Mutating a nanobody against Peroxin-5

The target was Peroxin-5, possibly just one domain of it: MSPEDADVHIVLGVLYNLSREYDKAIASFKTALQLKPQDYSLWNKLGATQANSIQSADAVLAYQQALDLKPNYVRAWANMGISYANQVILVWHNDRSIMLLTV

The starting nanobody, numbered sequentially along its chain: QVQLVESGGGLVQAGGSLRLSCAASGFTYDIDIMHWYRQAPGKEREWVAAISWKVGSTHYADSVKGRFTISRDNAKNTVYLQMNSLKPEDTAVYYCNVIVFRPSSSIGRYWGQGTQVTVSS

Here is the predicted structure of the unmutated complex.
Amino acid sequence: MSPEDADVHIVLGVLYNLSREYDKAIASFKTALQLKPQDYSLWNKLGATQANSIQSADAVLAYQQALDLKPNYVRAWANMGISYANQVILVWHNDRSIMLLTV
Amino acid sequence: QVQLVESGGGLVQAGGSLRLSCAASGFTYDIDIMHWYRQAPGKEREWVAAISWKVGSTHYADSVKGRFTISRDNAKNTVYLQMNSLKPEDTAVYYCNVIVFRPSSSIGRYWGQGTQVTVSS
């Protein structure tokens, strides 16, 4: 498979994410990552799509992979922080004893 | 239950060769991607090489291109890193990292414990 095949899947992933078809976006980015597993921006895009579909714990895992590849990737650090914050808010909300923040 | 066992590290003189192995077991889903990383004393962990398990495509950091080769043996669920023309700068603990794409939207990330490679000048 050529690198050009990955570009098609990247474009599809972005378009599916923008149209809120998150399952299709995630599948497209996973296919692209099989062709370009070292592409840290693709890992960040996967994480962002997972975050958009309210999968904050899974998003953290994808952002962590981006940071393993490029530790100074500021966008991935910021996105991971947001996803951790969302998990804390959800835990406190489900506990019903603490409602501290909304994102 | 999931295990990653790296092996093949050791002491070698500059210009020498080593072959690292990462044997994977206990996985419920097919492995999708394997990476090698390394961490030298006092430095951040850095990416070295990747292989896509199903496609077989390989990728390398610039610092190791032409000297290192990543490969796999599907029957043994094992990935290899052939390291040739070793330099003292290659001295590090080498880690394998396995990625699994689950049928849901989630991913699995797994790390081995590492194997020491020491290249003497």
């Amino acid at each position: 498979m050529s690198p050009e095949d990955a570009d098609v899947h990247i474009v599809l992933g972005v378009l599916y994410n923008l149209s809120r078809e998150y399952d299709k976006a995630i599948a497209s980015f996973k296919t692209a990552l099989q062709l370009k597993p070292q592409d840290y921006s693709l890992w960040n895009k996967l994480g962002a799509t997972q975050a958009n579909s309210i999968q904050s714990a899974d998003a953290v895992l994808a952002y962590q992979q981006a940071l393993d590849l490029k530790p100074n990737y500021v966008r991935a650090w910021a996105n991971m922080g947001i996803s951790y914050a969302n998990q804390v808010i959800l835990v406190w909300h489900n506990d019903r004893s603490i409602m501290l923040l909304t994102v | 239950q999931v295990q990653l066992v790296e092996s093949g590290g050791g002491l070698v003189q500059a210009g020498g060769s080593l072959r690292l192995s990462c044997a994977a077991s206990g996985f419920t889903y097919d492995i999708d991607i394997m990476h090698w990383y390394r961490q030298a004393p006092g430095k951040e962990r850095e990416w070295v090489a990747a292989i896509s398990w199903k496609v077989g495509s390989t990728h390398y950091a610039d610092s190791v291109k032409g000297r290192f080769t990543i490969s796999r043996d599907n029957a043994k669920n094992t990935v290899y890193l052939q390291m040739n023309s070793l330099k003292p700068e290659d001295t590090a603990v080498y880690y394998c990292n396995v990625i699994v794409f689950r049928p849901s939207s989630s991913i699995g990330r797994y790390w081995g414990q590492g194997t020491q490679v020491t290249v003497s000048s």

No binder here was made or tested; all structures and binding effects are predictions.

Round 1 made I33Y in the binder's CDR1 and S106F in CDR3. I33 had packed against target L33, P37 and W43, while S106 lay against target D58 and hydrogen-bonded through its backbone to target K30. The variant was predicted to bind far worse, so the starting sequence stayed as the working design. Y33 added contacts with target K30 and Q34, but F106 lost its backbone bond and binder F101 slipped off target L33 and Q34. The new rings may have crowded their neighbours.

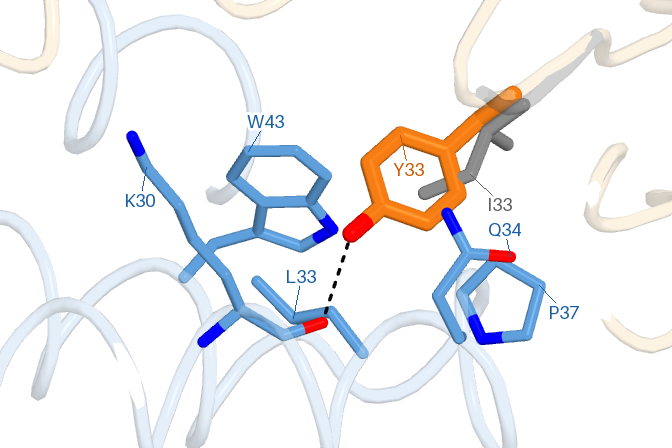
I33Y beside target K30, L33, Q34, P37 and W43, with the old side chain gray, the new one orange and target residues blue. These views use one predicted model apiece and draw its polar contacts as dashes; a bond that most other predictions lack is treated as absent in the text.

Round 2 paired K54R in CDR2, where lysine only grazed target Q34, with S106G, at the serine touching target K30 and D58. The prediction was essentially no effect on binding, and neither was kept. R54 remained peripheral. G106 left D58 but preserved the backbone bond to K30, suggesting that the serine side chain was dispensable.

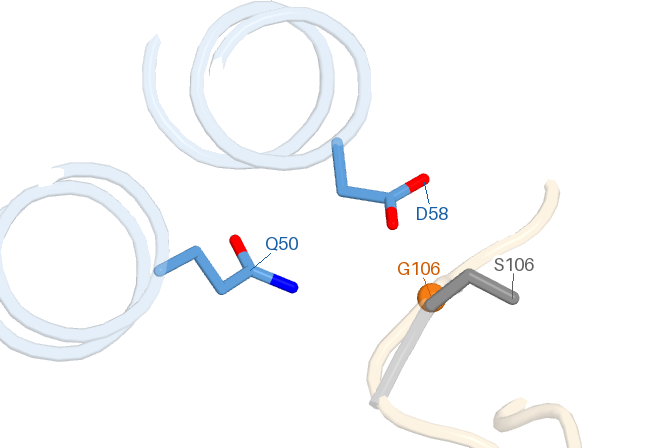
S106G with target Q50 and D58.

Round 3 shortened the isoleucine lying on target L33, P37 and W43 with I33A, and reversed the charge near target Q34 with K54D. Predicted binding went down sharply, and the pair was discarded. A33 reached only P37, D54 made no lasting contact, and binder S52 let go of Q34. Alanine probably left the hydrophobic patch underfilled, though the charge reversal may have contributed.

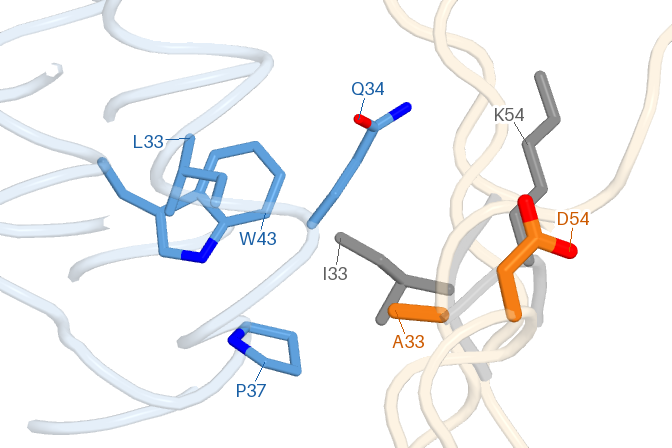
I33A and K54D with target L33, Q34, P37 and W43.

Round 4 introduced A50Y and S52F in CDR2. A50 had rested on target P37, and S52 had lain against target Q34, hydrogen-bonding to its backbone. Modelled engagement faded greatly, and the variant was dropped. It could not be placed reliably on the target, so its contacts are unknown. Aromatic rings may not fit where such small residues had approached the target.

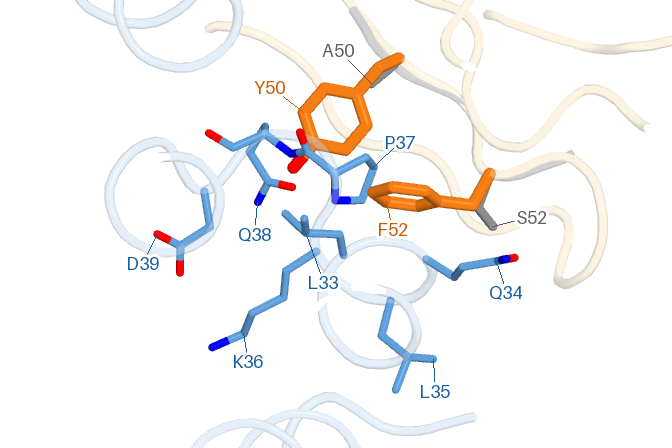
S52F and A50Y laid onto the earlier design's pose, with target residues L33 through D39.

Round 5 combined A50M, again over target P37, with H59S, also in CDR2. H59 had packed against target P37 and Q38 and hydrogen-bonded to Q38 and the backbone of target L35. With these in the working design, predicted binding declined, so they were removed. M50 extended to target Q38 and L69, but S59 merely touched Q38. The added packing apparently could not repay the loss of histidine's hydrogen bonds.

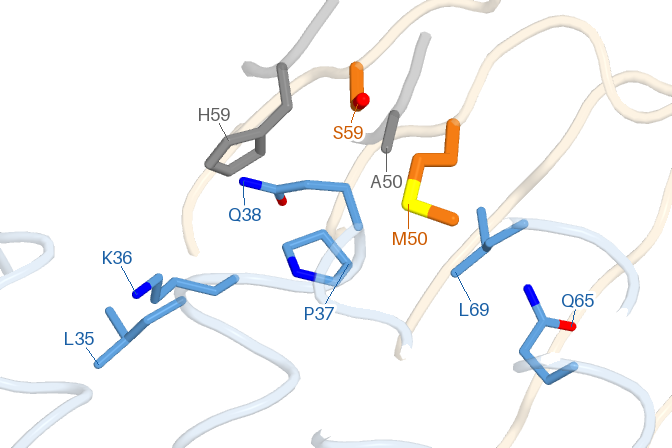
H59S and A50M with target L35, K36, P37, Q38, Q65 and L69.

Round 6 made S57N in CDR2, where serine brushed target Q34 and L35, and F101D in CDR3, where phenylalanine covered target K30, L33, Q34 and W43. This variant was predicted to bind worse and was set aside. N57 stayed marginal. D101 formed a salt bridge with K30 but gave up the ring's packing. An exposed charge pair competes with water and was probably a poor trade for buried hydrophobic surface.

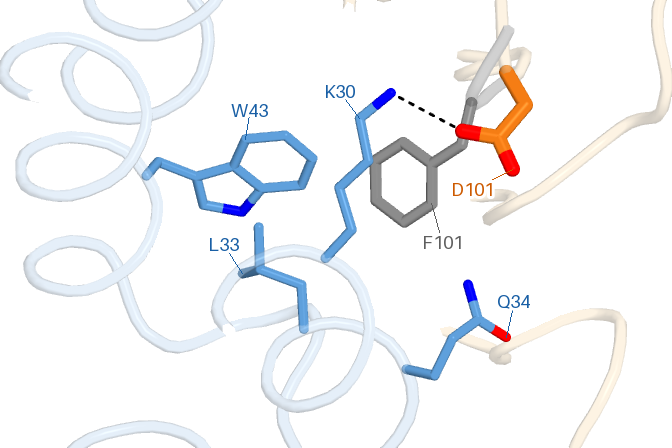
F101D with target K30, L33, Q34 and W43.

Round 7 tried S52D, at the serine bonded to target Q34, and S104T, at a CDR3 serine whose backbone bonded to target K30. The prediction was a large reduction in binding, and neither went forward. T104 kept its bond, whereas D52 almost lost touch with Q34, and binder D32, I33 and V55 shed packing. Aspartate normally cannot donate a hydrogen bond to a backbone carbonyl, making S52D the likelier cause.

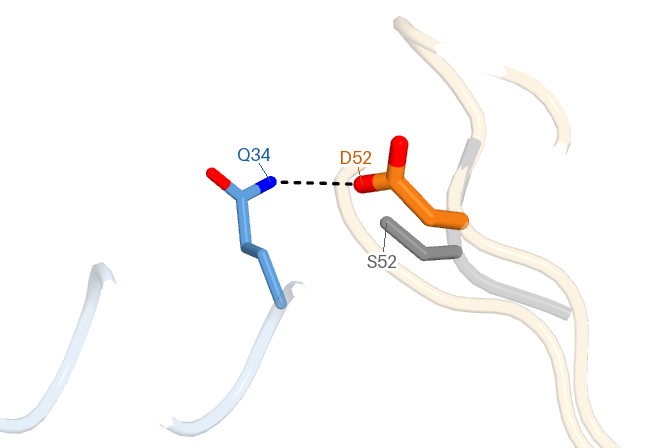
S52D with target Q34.

Round 8 made S105E and R109Q in CDR3. S105 had touched target I26 and hydrogen-bonded to target Q50 and Q55. R109 had stretched along target L61, Q64 and Q65, with hydrogen bonds to the glutamines and a salt bridge to target D68. Computed binding went down steeply, and the pair was rejected. E105 kept the serine's contacts, but Q109 managed only a hydrogen bond to D68. Losing arginine's reach and charge probably mattered, although E105 also brought negative charge near target D23 and D58.

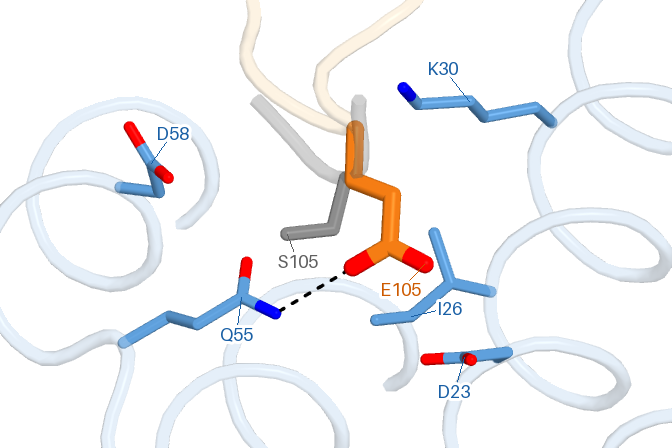
S105E with target D23, I26, K30, Q55 and D58.

Round 9 brought S104P, at the residue bonded to target K30, and S105T, at its neighbour touching target I26, Q50 and Q55. Predicted engagement intensified, and this became the working design. P104 lost the K30 bond, while T105 retained the serine's contacts and added packing against target D23. Proline may have steadied the loop while threonine's methyl group filled space, but their contributions were not separated.

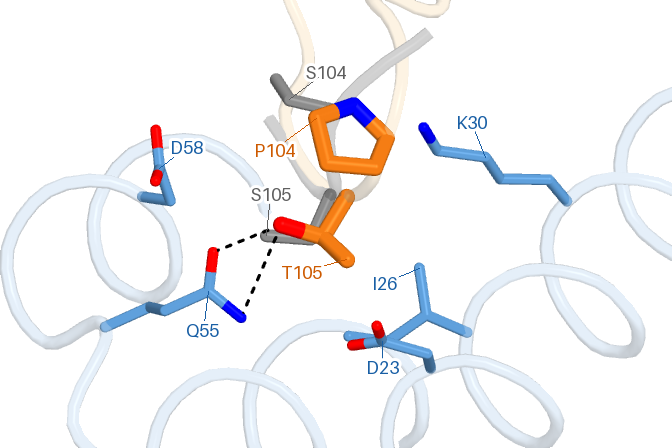
S105T and S104P with target D23, I26, K30, Q55 and D58.

Round 10 tested I99L and F101E in CDR3. I99 had packed against target W43 and Q65, and F101 against target K30, L33, Q34 and W43. Predicted binding declined heavily, leaving the working design unchanged. L99 preserved its contacts, but E101 only skimmed K30. As in round 6, replacing the ring with an acid probably uncovered the hydrophobic patch.

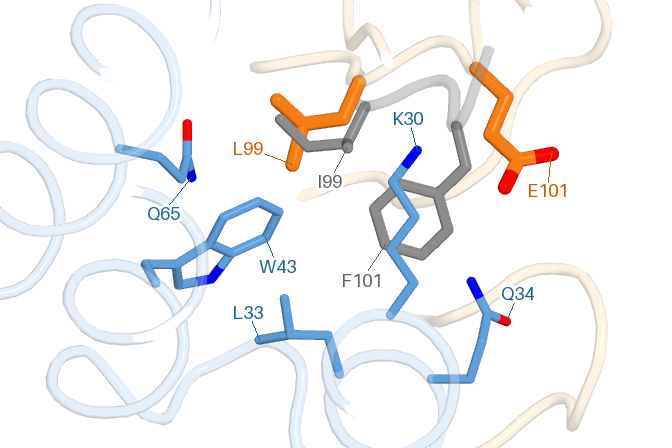
F101E and I99L with target K30, L33, Q34, W43 and Q65.

Round 11 revisited K54R, on the fringe of target Q34, with S106I, at the serine contacting target K30 and D58. The variant was predicted to bind worse and was not kept. R54 now packed against Q34, but binder residues 102 and 106 lost their backbone bonds to K30. Since K54R had appeared harmless in round 2, the branched isoleucine was the likelier problem.

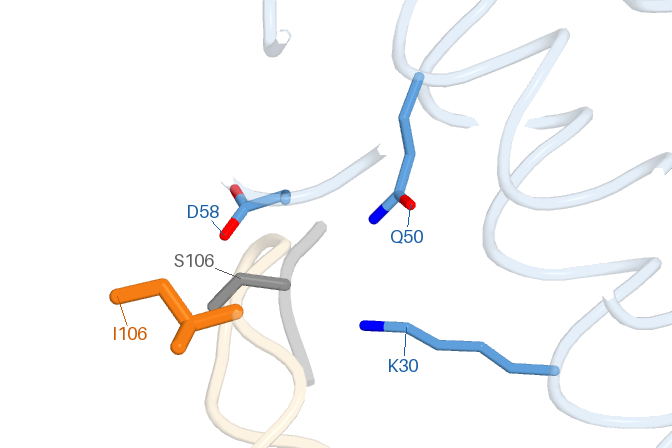
S106I with target K30, Q50 and D58.

Round 12 combined A50F over target P37, S52R against target Q34, and I99L on target W43 and Q65. The prediction was greatly reduced binding, and all were discarded. No dependable arrangement of the complex emerged. The resemblance to round 4 suggested too much bulk at binder positions 50 and 52, without showing which mattered more.

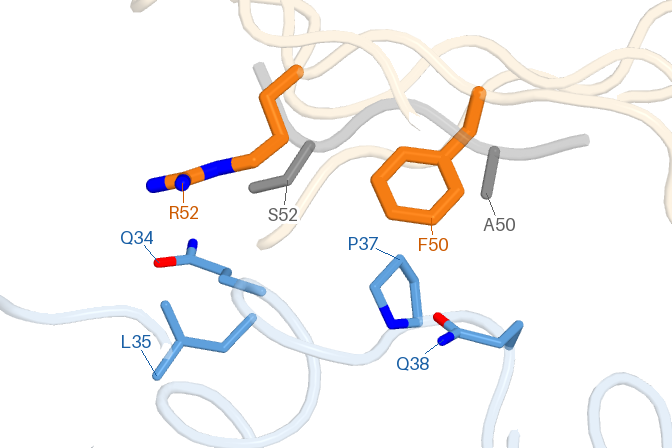
S52R and A50F with target Q34, L35, P37 and Q38.

Round 13 made W53M in CDR2, with S106G and G108A in CDR3. W53 and G108 had no persistent target contacts, while S106 touched target K30 and D58. Predicted binding went up, and all three entered the working design. G106 kept the K30 bond, and M53 and A108 stayed off the target. Binder R102 gained a salt bridge to D58, binder I107 a backbone bond to it, and binder S57 a bond to target Q34's backbone. The loops may have settled differently; S106G had brought no gain in round 2, so it could not be singled out.

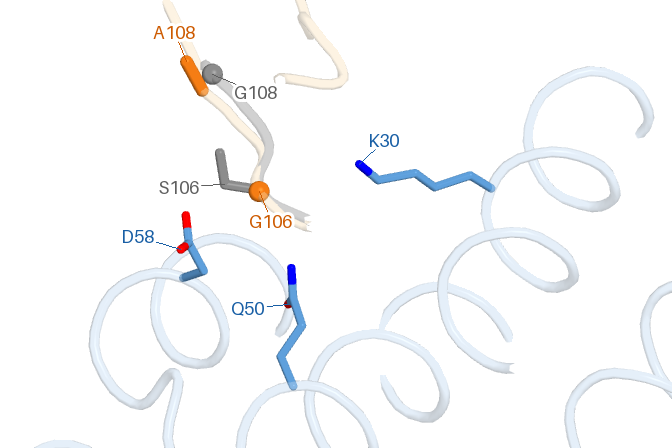
S106G and G108A with target K30, Q50 and D58.

Round 14 made V55T and T58I in CDR2. V55 had leaned on target Q34, and T58 had no regular partner. Modelled engagement remained about steady, and the pair was not adopted. I58 made no lasting contact. T55 reached target L35 and bonded to Q34's backbone, while binder S57 moved its bond from Q34 to L35. This looked like an even exchange.

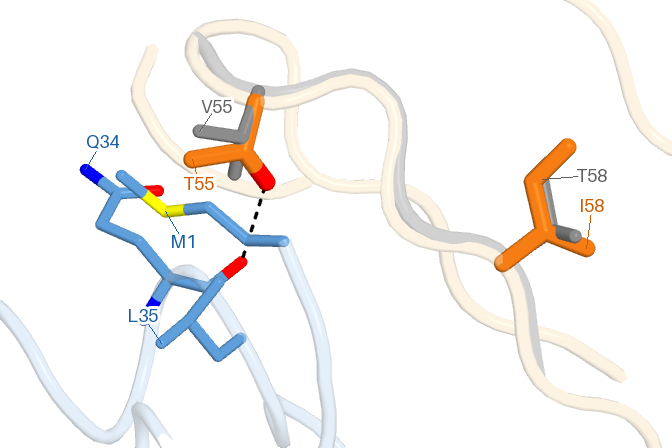
V55T and T58I with target M1, Q34 and L35.

Round 15 introduced P104R, where proline grazed target K30, and T105S, where threonine contacted target D23, I26, Q50 and Q55. Predicted binding declined, so P104 and T105 stayed. Both new residues made backbone bonds to K30, but the D23 packing vanished, as did the bonds from binder R102 and I107 to target D58. Loop shape seemed to matter more than extra bonds to K30.

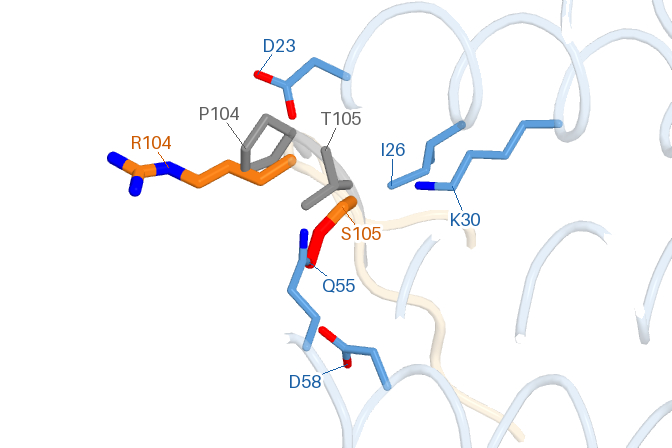
T105S and P104R with target D23, I26, K30, Q55 and D58.

Round 16 paired S57G, at the serine bonded to target Q34's backbone, with P104I, again near target K30. The variant was predicted to bind worse and was dropped. G57 lost contact. I104 bonded to K30 and touched target D23, but binder T105 left D23 and binder I107 lost its bond to target D58. Either the missing hydroxyl or a looser CDR3 could have been responsible.

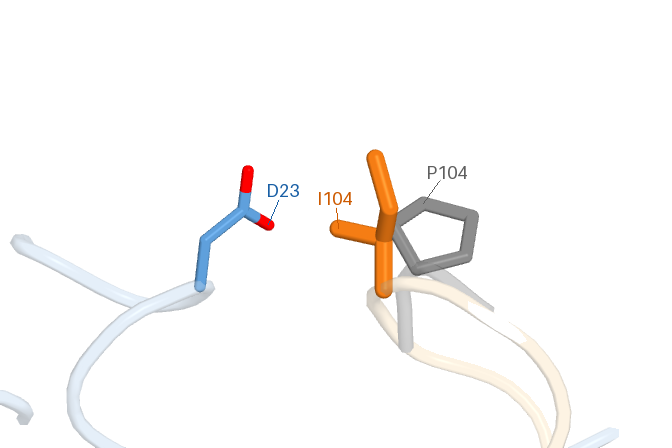
P104I with target D23.

Round 17 made H59M, P104Y and I107F. H59 had held target L35, P37 and Q38, P104 had brushed target K30, and I107 in CDR3 had bonded to target D58 and packed against target L61 and A62. The prediction was a severe reduction in binding, and none was kept. The complex was too uncertain to read. Lost histidine bonds, lost proline rigidity and crowding by phenylalanine were all plausible causes.

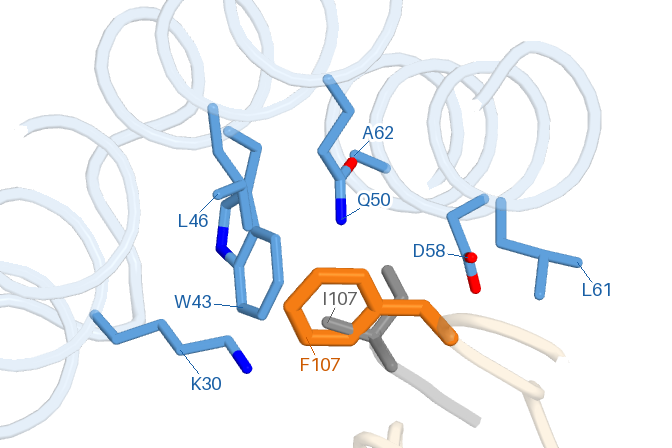
I107F laid onto the earlier design's pose, with target K30, W43, L46, Q50, D58, L61 and A62.

Round 18 tried I33F, at the isoleucine on target L33, P37 and W43, and G106D, at the glycine bonded to target K30. Computed binding went down a long way, and both were rejected. F33 added contact with target Q34, but binder H35 lost its hydrogen bond to target Q65. D106 lost the K30 bond and sat close to target D58. Charge repulsion and a poorly fitting ring may each have contributed.

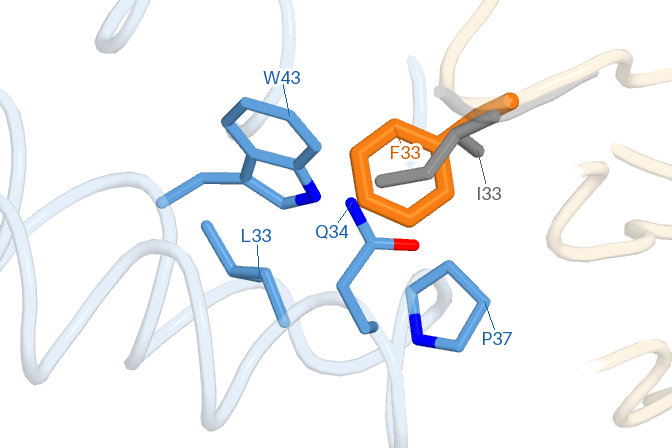
I33F with target L33, Q34, P37 and W43.

Round 19 combined T58I, at a residue with no steady target contact, and R102P, at the arginine that had a backbone bond to target K30 and a salt bridge to target D58. Predicted engagement intensified, and this became the working design. P102 gave up those bonds, and I58 stayed off the target. However, binder I107 reached target W43, binder S57 packed against target L35, and binder T105 added a backbone bond to target Q55. T58I had brought no gain in round 14, hinting that proline helped shape CDR3, though it was never tested alone.

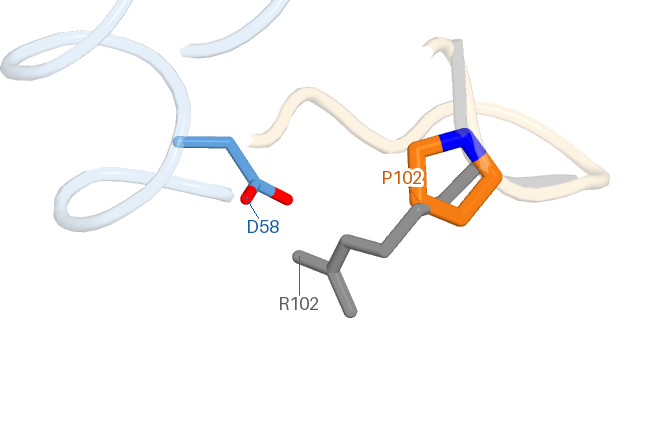
R102P with target D58.

The round 19 design was the best overall. It carried W53M, T58I, R102P, S104P, S105T, S106G and G108A, and was predicted to bind far better than the start, with a confidently modelled interface.

Its sequence was: QVQLVESGGGLVQAGGSLRLSCAASGFTYDIDIMHWYRQAPGKEREWVAAISMKVGSIHYADSVKGRFTISRDNAKNTVYLQMNSLKPEDTAVYYCNVIVFPPPTGIARYWGQGTQVTVSS

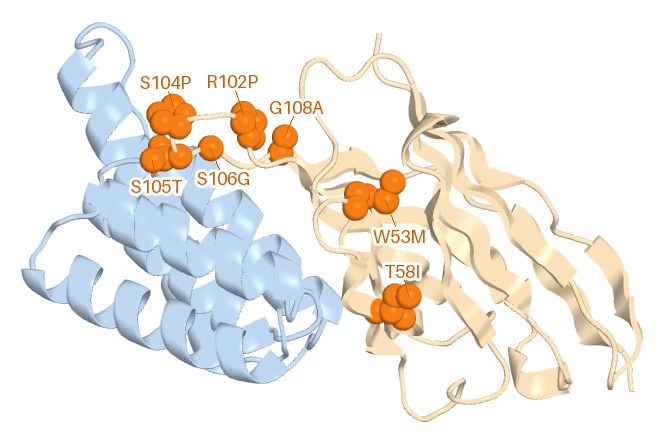
The final complex, with the target pale blue, the binder pale orange and side chains that differ from the start as orange spheres.

Since mutations always came in groups, preferences at single positions remain inferences. The predictions favored covering target L33, P37 and W43 with fitted hydrophobic side chains: binder I33 and F101, supported by I99 and by I107, which also reached target L61 and A62. Along target Q34 to Q38, they favored small residues at binder positions 50 and 52, with hydrogen bonds from S52, S57 and H59. Target Q65 took hydrogen bonds from binder H35, N97 and R109, while target D68 paired with binder R45 and R109.

Within CDR3, the predictions favored prolines at 102 and 104, threonine at 105 against target D23 and I26, and glycine or serine at 106, whose backbone bonded to target K30. They disfavored variants with alanine or an aromatic ring at binder position 33, bulk at 50, 52 or 106, acids at 52, 101 or 106, or loss of H59 or R109. Extra contacts at a mutated residue were a poor guide when its neighbours lost theirs.